The target is the retinal rod rhodopsin-sensitive cGMP 3',5'-cyclic phosphodiesterase subunit delta-like protein from Leptopilina.

Target sequence: MYSQCLQESLHFQVLWMRIRDVETQEILWESQEDMTFSEIEQRVEIPVTCGGIIREIKFSSFKTIPWFCMEQKLVFKGKDLNKWSFESSHSGEKTVTAMEIVRIPVDILSGEISMVTKFTVKDYIISINKLRFFRK

Starting minibinder sequence: SEEEIIRQYLKELYRVYEEEGGGKPPAPIAVIIVVDDDGRVEIYPPDDRSPRARRLLRELRRRLEEAQRQ

Structure prediction before any mutation:
């Protein structure tokens, strides 16, 4: 269940997202618009030789968020490869940077893998964004 | 910075996974390291398959805690 009202009352925001090449550490992609509620799947181009990336996401809220969960899902050819989540133990106003390794073997073709990031409070979705990876 | 330290360890961790046979077939690796304003670090999920990966993650946590105290 989407809840923009709850997102606004909590002042939850995705401040920025970045994709880096894990080997070179260079930024391959950086968000150019508000990713808090991004219904449009963002196109991320990575080098044909890139076998792994670091996804960085920075987010903030004004209030302690109980039952807070960030859910990360990798989708390959329309099938879920991996789904995991973490619970926030933060209280009060916070700014958090989450960083992860995502392995994208070089034989994965353009458009075959996507990444969905979802933030929830209990059963309410307060943020969602989607990336799709392409070789350049 | 703390983020720069984390990125260095993520690169080393990626290399450990690649050396220990990760990804034949494709296998996404997700290790989430969270750093807040207080320098608090949470690592999700814990990797209990690789002693090398576990050592790197413990060392990273120690490094981040030391950096926060200074």
């Amino acid at each position: 269940m989407y809840s923009q009202c709850l997102q606004e009352s909590l002042h939850f925001q995705v401040l920025w997202m970045r994709i880096r090449d894990v080997e070179t550490q260079e930024i391959l992609w950086e968000s150019q618009e508000d990713m808090t509620f991004s219904e449009i799947e963002q196109r991320v181009e990575i080098p044909v030789t890139c076998g792994g990336i670091i996804r960085e996401i920075k987010f903030s809220s004004f209030k302690t968020i109980p039952w807070f969960c960030m859910e990360q899902k990798l989708v390959f050819k329309g099938k879920d490869l991996n789904k995991w989540s973490f619970e926030s133990s933060h209280s009060g106003e916070k700014t958090v940077t989450a960083m992860e390794i995502v392995r994208i073997p070089v034989d994965i073709l353009s458009g075959e893998i996507s990444m969905v990031t979802k933030f929830t409070v209990k059963d309410y979705i307060i943020s969602i964004n989607k990336l799709r990876f392409f070789r350049k | 910075s703390e983020e720069e330290i984390i990125r260095q360890y993520l690169k080393e961790l990626y290399r450990v996974y690649e050396e220990e046979g990760g990804g034949k077939p494709p296998a996404p690796i997700a290790v989430i390291i969270v750093v807040d304003d207080d320098g608090r670090v949470e690592i999700y999920p814990p990797d209990d398959r690789s002693p090398r990966a576990r050592r790197l993650l413990r060392e990273l946590r120690r490094r981040l805690e030391e950096a926060q105290r200074q």

All structures and effects on binding described here come from computation rather than experiment.

Glu3Trp/Arg7Leu/Lys11Val/Pro26Asn decreases predicted affinity relative to the starting design. Binder Arg7 originally lies against target Arg20, Ile54 and Met99 and forms a salt bridge with Glu56. Leucine cannot pair with that acid and meets target Gln25 instead. Binder positions 11 and 15 lose their polar links to target Glu23, and Asn26 gives up proline's contacts with target Pro105 and Ile108. Trp3 packing against target Thr97 and Met99 apparently does not compensate.

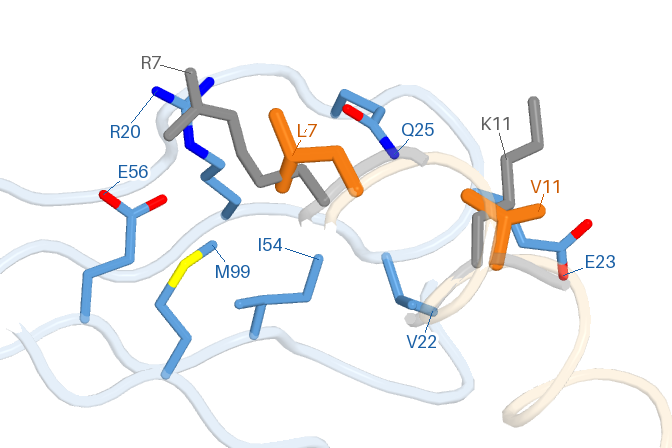
Arg7Leu and Lys11Val near target Arg20, Glu23, Gln25 and Glu56, with old side chains gray, new ones orange and target residues blue. Only one of the repeated predictions is pictured each time, with dashes for its possible hydrogen bonds; only those that persist from model to model count as bonds in the text.

Glu3Ile/Tyr14Phe/Lys24Met/Val31Ala, also made from the starting design, is strongly disfavored by the calculation. Phe14 stays against target Val22, Gly52 and Arg103, but has no hydroxyl to bond with the Gly51 backbone. Ile3 likewise cannot keep glutamate's hydrogen bond to target Thr97, while positions 24 and 31 remain marginal. The unchanged binder Arg7 also loses target Glu56, suggesting a disturbance along the first helix.

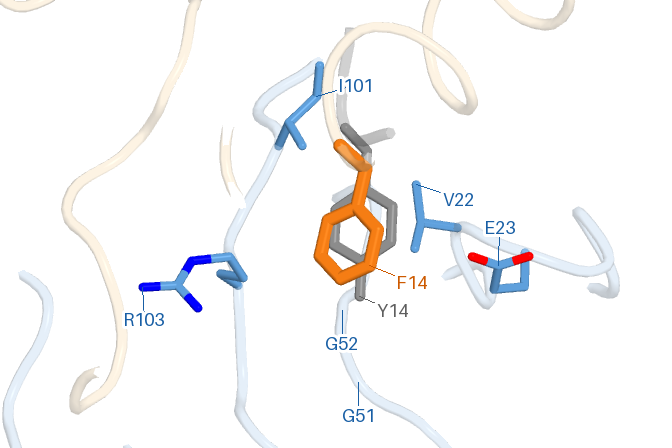
Tyr14Phe among target Val22, Gly51, Gly52, Ile101 and Arg103.

Glu3Leu/Ile6Phe/Gly22His/Gly23Ile is predicted to be deleterious. Leu3 reaches target Trp16, and Phe6 spreads across target Thr97, Ala98 and Met99. However, the hydrogen bond to Thr97 disappears, binder Arg7 and Leu10 both leave target Ile54, and neither glycine replacement finds a lasting partner. Extra bulk near the start of the helix may unseat the following turns.

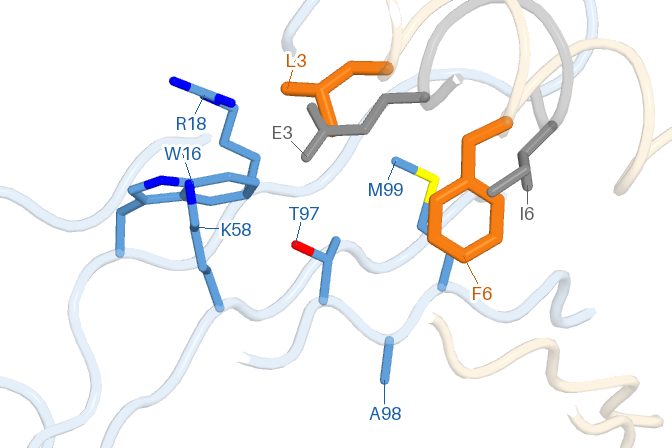
Glu3Leu and Ile6Phe beside target Trp16, Thr97, Ala98 and Met99.

With Leu13Arg/Ala30Tyr/Val34Ile/Tyr44Asp, predicted affinity is essentially unchanged, and the starting design remains the running best. Arg13 settles against target Ile101, and the larger Ile34 adds target Val96 and Ala98 to its Phe86 contact. Tyr30 and Asp44 keep their predecessors' partners, target Trp84 and Phe86 respectively. This aromatic patch seems to tolerate varied neighbors, although the added contact brings no net gain.

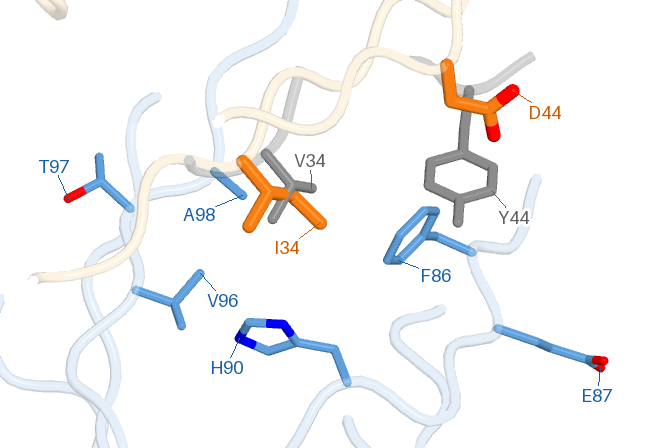
Val34Ile and Tyr44Asp near target Phe86, Val96 and Ala98.

Predicted affinity decreases sharply for Ile6Tyr/Pro26Ala/Asp37Glu/Arg40Met. Tyr6 only grazes target Met99, where isoleucine packed, and Ala26 loosens the hold on target Pro105 and Ile108. Glu37 preserves the backbone bond to target Thr95, but neighboring binder Asp38 loses its salt bridge to target Lys94. Position 40 has no consistent partner in either form, so the cost plausibly comes from the other sites loosening together.

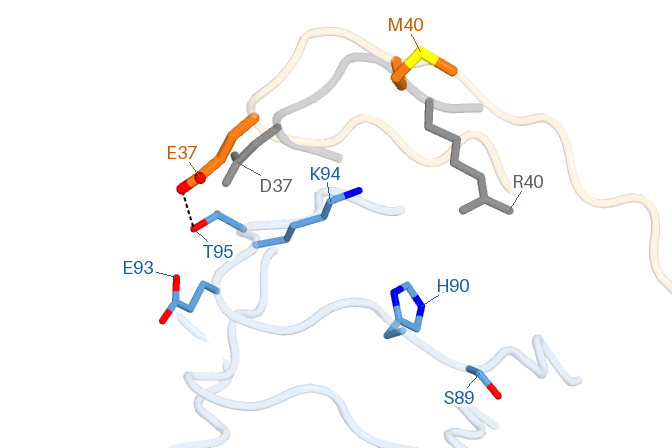
Asp37Glu and Arg40Met with target His90, Glu93, Lys94 and Thr95.

The calculation strongly disfavors Leu10Asn/Glu18Asp/Ile32Met/Asp37Ala. Binder Leu10 normally covers a hydrophobic patch of target Ile54, Met99 and Ile101, of which polar asparagine retains only Ile54. The shorter Asp18 loses the salt bridge to target Arg103, and Ala37 no longer bonds to target Thr95. Met32 still lies against target Trp84 and Phe86, but the binder as a whole shifts, perhaps because several anchors weaken at once.

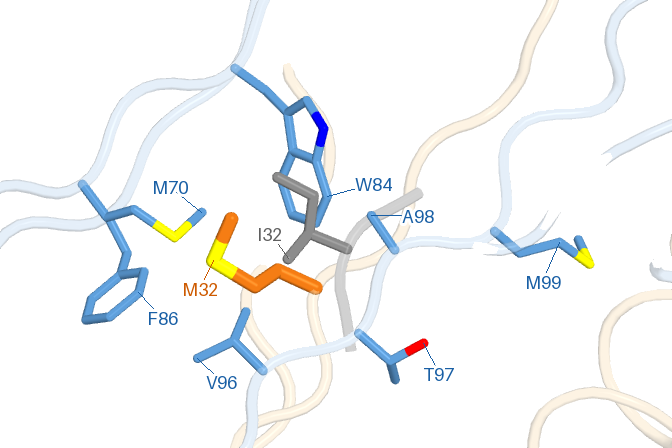
Ile32Met against target Met70, Trp84, Phe86 and Val96.

Arg7His/Leu10Glu/Ile29Leu/Val35Ala is predicted to be highly deleterious. The variant cannot be placed reliably on the target, so its contacts are unknown. The starting structure suggests a reason: Glu10 would put a charge on the hydrophobic patch around target Ile54, while His7 would remove the long, positive side chain that reaches target Glu56.

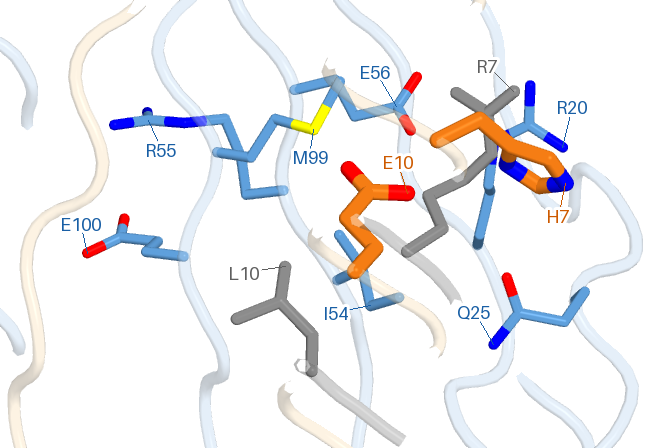
Arg7His and Leu10Glu, overlaid on the earlier design's pose, near target Arg20, Ile54, Glu56 and Met99.

Glu3Ile/Lys11His/Ala27Met/Asp38Asn also greatly decreases predicted affinity. The binder moves, taking position 3 from target Thr97 and Met99 to Gln25 and Ile54, and binder Arg7 now pairs with target Glu23. His11 hydrogen-bonds to that same glutamate, but Met27 loses the backbone bond to target Arg103, and uncharged Asn38 loses the salt bridge to target Lys94. The new arrangement appears a poor replacement for the old.

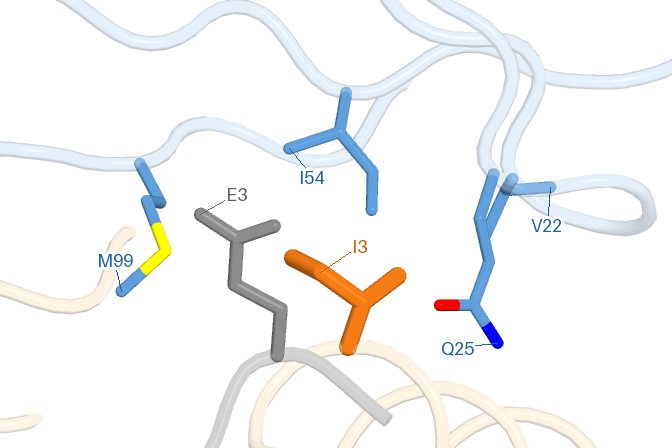
Glu3Ile, with the old binder overlaid on the new pose, near target Gln25, Ile54 and Met99.

Ile6Val/Arg7Glu/Ile32Arg/Glu42Ala is heavily disfavored by the calculation. Reversing the charge at position 7 removes the salt bridge to target Glu56 and leaves only a contact with Gln25. Val6 retains target Met99, and Arg32 gains a salt bridge to target Glu100 while staying on Trp84 and Phe86. That gain may be outweighed by losing binder Arg7, or by the cost of partly burying a charge.

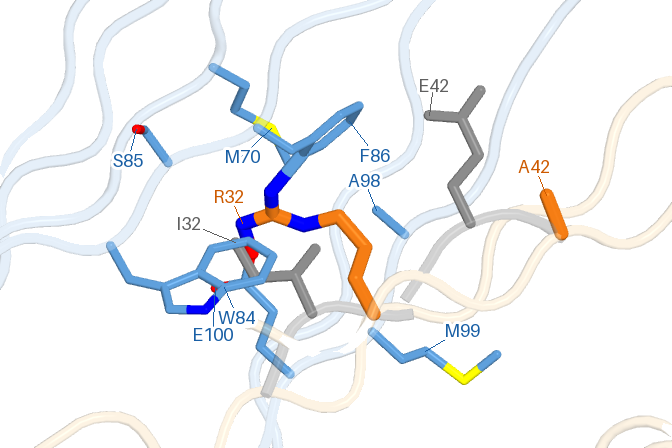
Ile32Arg and Glu42Ala with target Met70, Trp84, Phe86 and Glu100.

Gly23Leu/Pro28Leu/Ile29Val/Glu42Val is predicted to be neutral. Leu28 keeps target Leu74 and exchanges Leu81 for Gln72 and Asn82, while Val29 gains a backbone hydrogen bond with target Ile101. Positions 23 and 42 contribute little contact. This end of the binder's first strand seems adaptable, but none of the substitutions is carried forward from this variant.

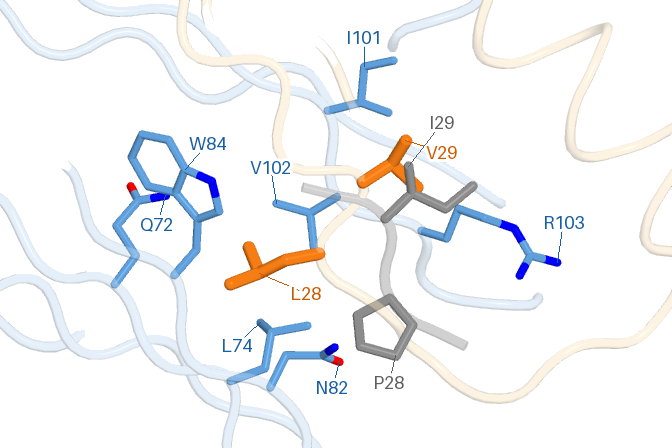
Pro28Leu and Ile29Val near target Gln72, Leu74, Asn82 and Ile101.

Leu13Met/Tyr14Leu/Pro26Val/Val31Asp leaves predicted affinity about the same and is not kept. Leu14 lacks the bond to target Gly51 but still covers Val22, Ile101 and Arg103, and Val26 finds hydrophobic partners in target Leu81, Ile108 and Ile113. Met13 and Asp31 are peripheral. The links from binder Glu3 to target Thr97 and from binder Arg15 to target Glu23 also vanish, so neither these nor the tyrosine hydroxyl appear indispensable.

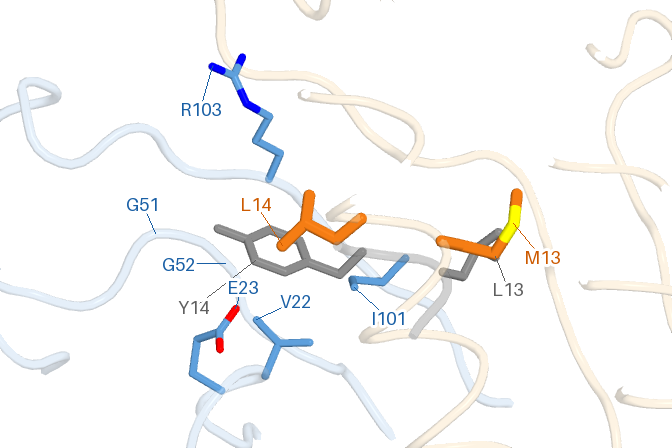
Tyr14Leu and Leu13Met beside target Val22, Gly51, Ile101 and Arg103.

A large decrease in predicted affinity follows Glu3Leu/Leu13Tyr/Ile29Tyr/Glu42Lys. Tyr29 makes a backbone bond with target Arg103, while Tyr13 and Lys42 find no stable contact. The binder is displaced, with Leu3 now against target Arg20 and Gln25, and binder Arg7 leaving target Arg20 and Ile54 for Glu23. This resembles the earlier shift with Ile3, hinting that a hydrophobic residue here can encourage a less favorable helix placement.

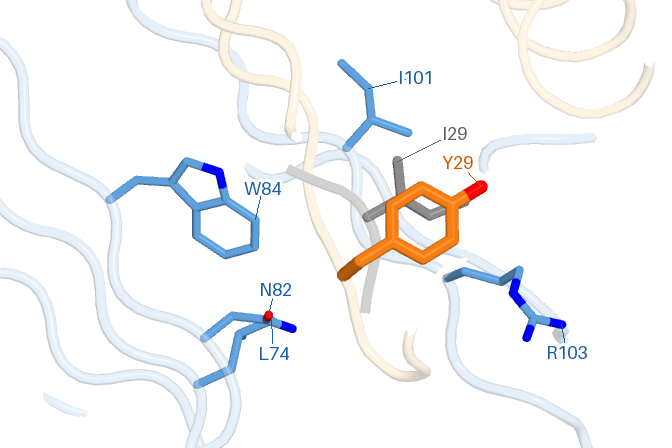
Ile29Tyr near target Leu74, Asn82, Trp84, Ile101 and Arg103.

Pro28Val/Ile29Val/Tyr44Phe/Arg49Pro increases predicted affinity and becomes the running best. Phe44 touches both target Trp84 and Phe86, whereas tyrosine reached only Phe86, so a fully nonpolar ring may suit this patch better. The two valines make only light contact, though their β-branched side chains favor a strand, and Pro49 has no regular target partner. The contacts explain the gain only partly, and no single substitution can be credited.

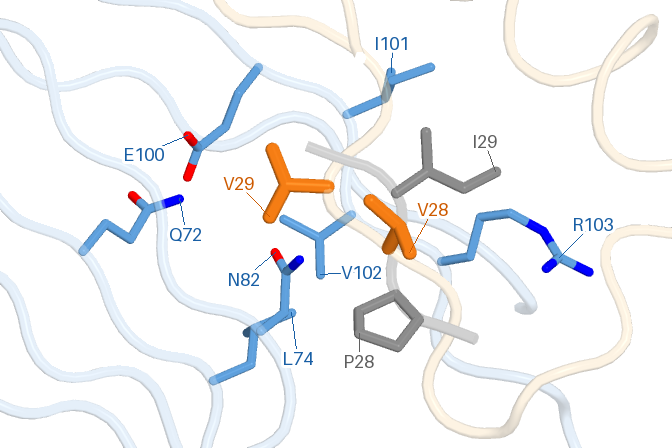
Pro28Val and Ile29Val beside target Leu74, Asn82, Ile101 and Arg103.

On this new background, Tyr17Ala/Val35Ala/Asp37Pro/Phe44Ser is disfavored by the calculation. Small, polar Ser44 abandons target Trp84 and Phe86. Positions 35 and 37 lose their backbone bonds to target Thr97 and Thr95, consistent with alanine's weaker strand preference and proline's missing amide hydrogen. Binder Asp36 also loses target Lys94, while position 17 remains marginal. Both aromatic packing and strand pairing probably contribute to the loss.

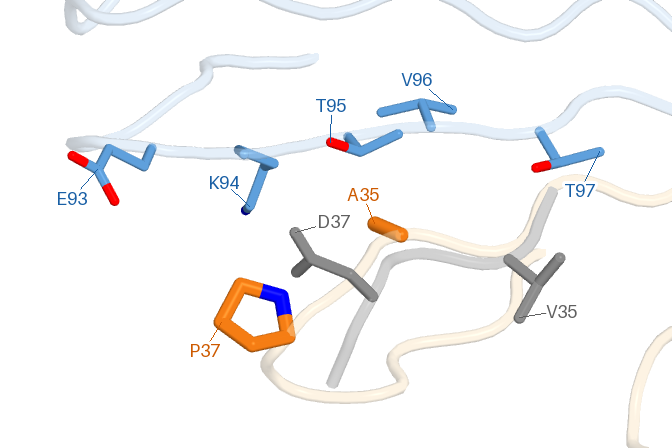
Val35Ala and Asp37Pro along target Glu93 through Thr97.

Predicted affinity decreases with Tyr14Ile/Glu18Leu/Val28Ala/Arg40Gln. Ile14 keeps much of tyrosine's packing but not its bond to target Gly51. Leu18 forfeits the salt bridge to target Arg103, although Ala28 gains a backbone bond there, and position 40 stays uninvolved. Since leucine at position 14 was tolerated in another combination, the lost charge pair is a plausible cause, though isoleucine's poorer fit in a helix could also matter.

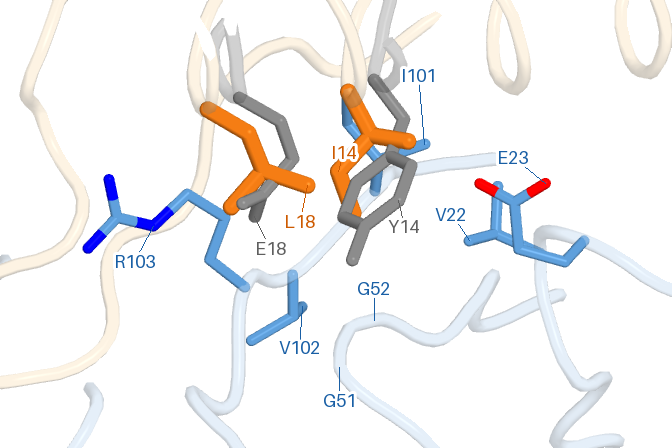
Tyr14Ile and Glu18Leu near target Val22, Gly51, Ile101 and Arg103.

Pro25Glu/Ala27Asp/Ala30Ile/Ile33Val is predicted to be beneficial and replaces the running best. Where alanine only brushed target Arg103, Asp27 forms both a salt bridge and a backbone bond, and the backbones of binder Gly23 and Glu25 engage the same arginine. Ile30 adds packing to an existing backbone bond with target Ile101. Val33 now faces target Phe86, and the strand pairing is offset by one residue from the starting design: binder Ile32, Val34 and Asp36 pair with target Met99, Thr97 and Thr95. Fuller engagement of Arg103 and Ile101 is a likely source of the gain.

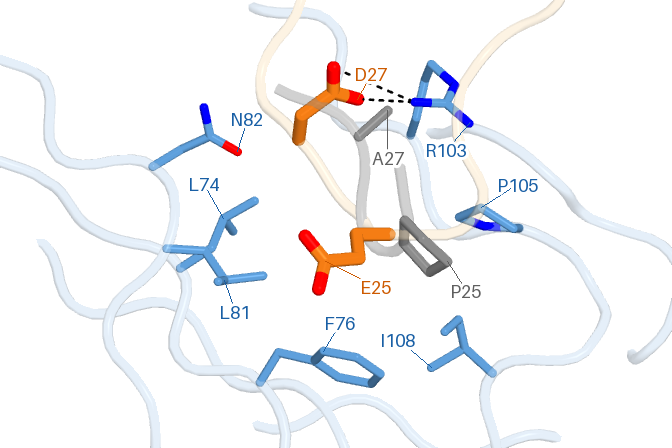
Ala27Asp and Pro25Glu near target Leu74, Leu81, Arg103 and Pro105.

The calculation disfavors Lys24Arg/Glu25Pro/Ile30Ala/Val35Ala relative to that running best. Ala30 keeps the backbone bond to target Ile101 but loses the side-chain packing. Arg24 and Pro25 both make backbone bonds to target Arg103, so that interaction does not require glutamate at position 25. Ala35 makes little contact, and binder Glu3 loses its bond to target Thr97. Replacing two β-branched residues with alanine may weaken both packing and the strand itself.

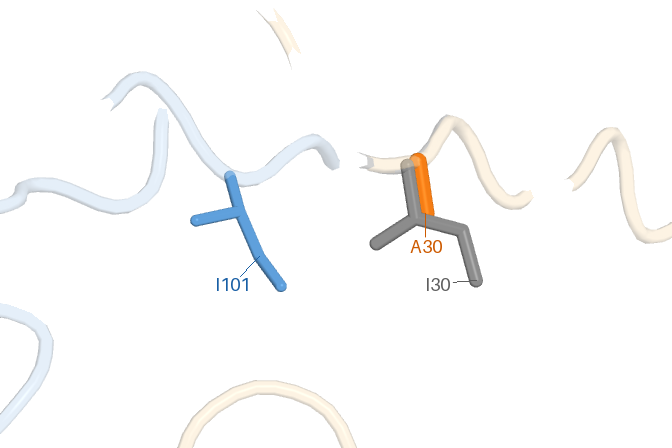
Ile30Ala beside target Ile101.

The best design overall carries Pro25Glu/Ala27Asp/Pro28Val/Ile29Val/Ala30Ile/Ile33Val/Tyr44Phe/Arg49Pro. It has higher predicted affinity than the starting design and a confidently modelled interface.

Final sequence: SEEEIIRQYLKELYRVYEEEGGGKEPDVVIVIVVVDDDGRVEIFPPDDPSPRARRLLRELRRRLEEAQRQ

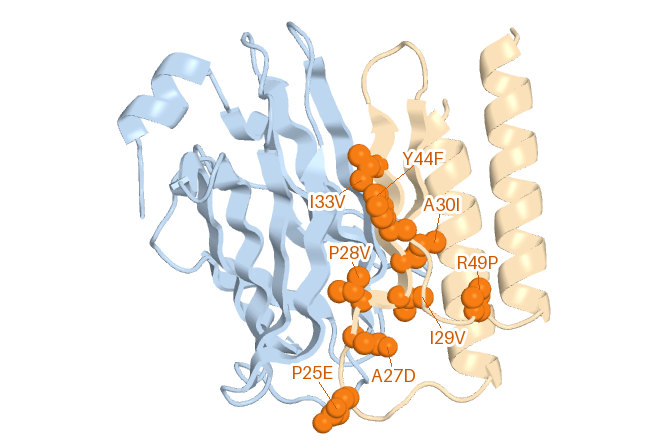
The final complex, with the target pale blue, the binder pale orange and side chains that differ from the start as orange spheres.

The predictions favor a binder that pairs a strand with the target backbone from Thr95 to Arg103 and lays a helix alongside it. Because substitutions always came in groups, the preferences at single positions are inferences. On the helix, they point to aliphatic Ile6 and Leu10 over target Met99, Ile54 and Ile101, positive Arg7 toward target Glu56, and the long acidic Glu18 toward target Arg103. Glu3 is worth keeping, since every variant replacing it is disfavored. Position 14 suits a sizeable, largely nonpolar side chain such as tyrosine or leucine.

Along the binder's strands, the calculation favors acidic Asp27 beside target Arg103, β-branched residues from positions 28 to 35 with Ile30 against target Ile101, and nonpolar Phe44 on target Trp84 and Phe86. It argues against polar residues at binder position 10, removing the charge at 7 or 18, and alanine at 35 or proline at 37, where the strand ends. Added bulk or a new salt bridge offers little predicted benefit when the helix loses its existing contacts in exchange.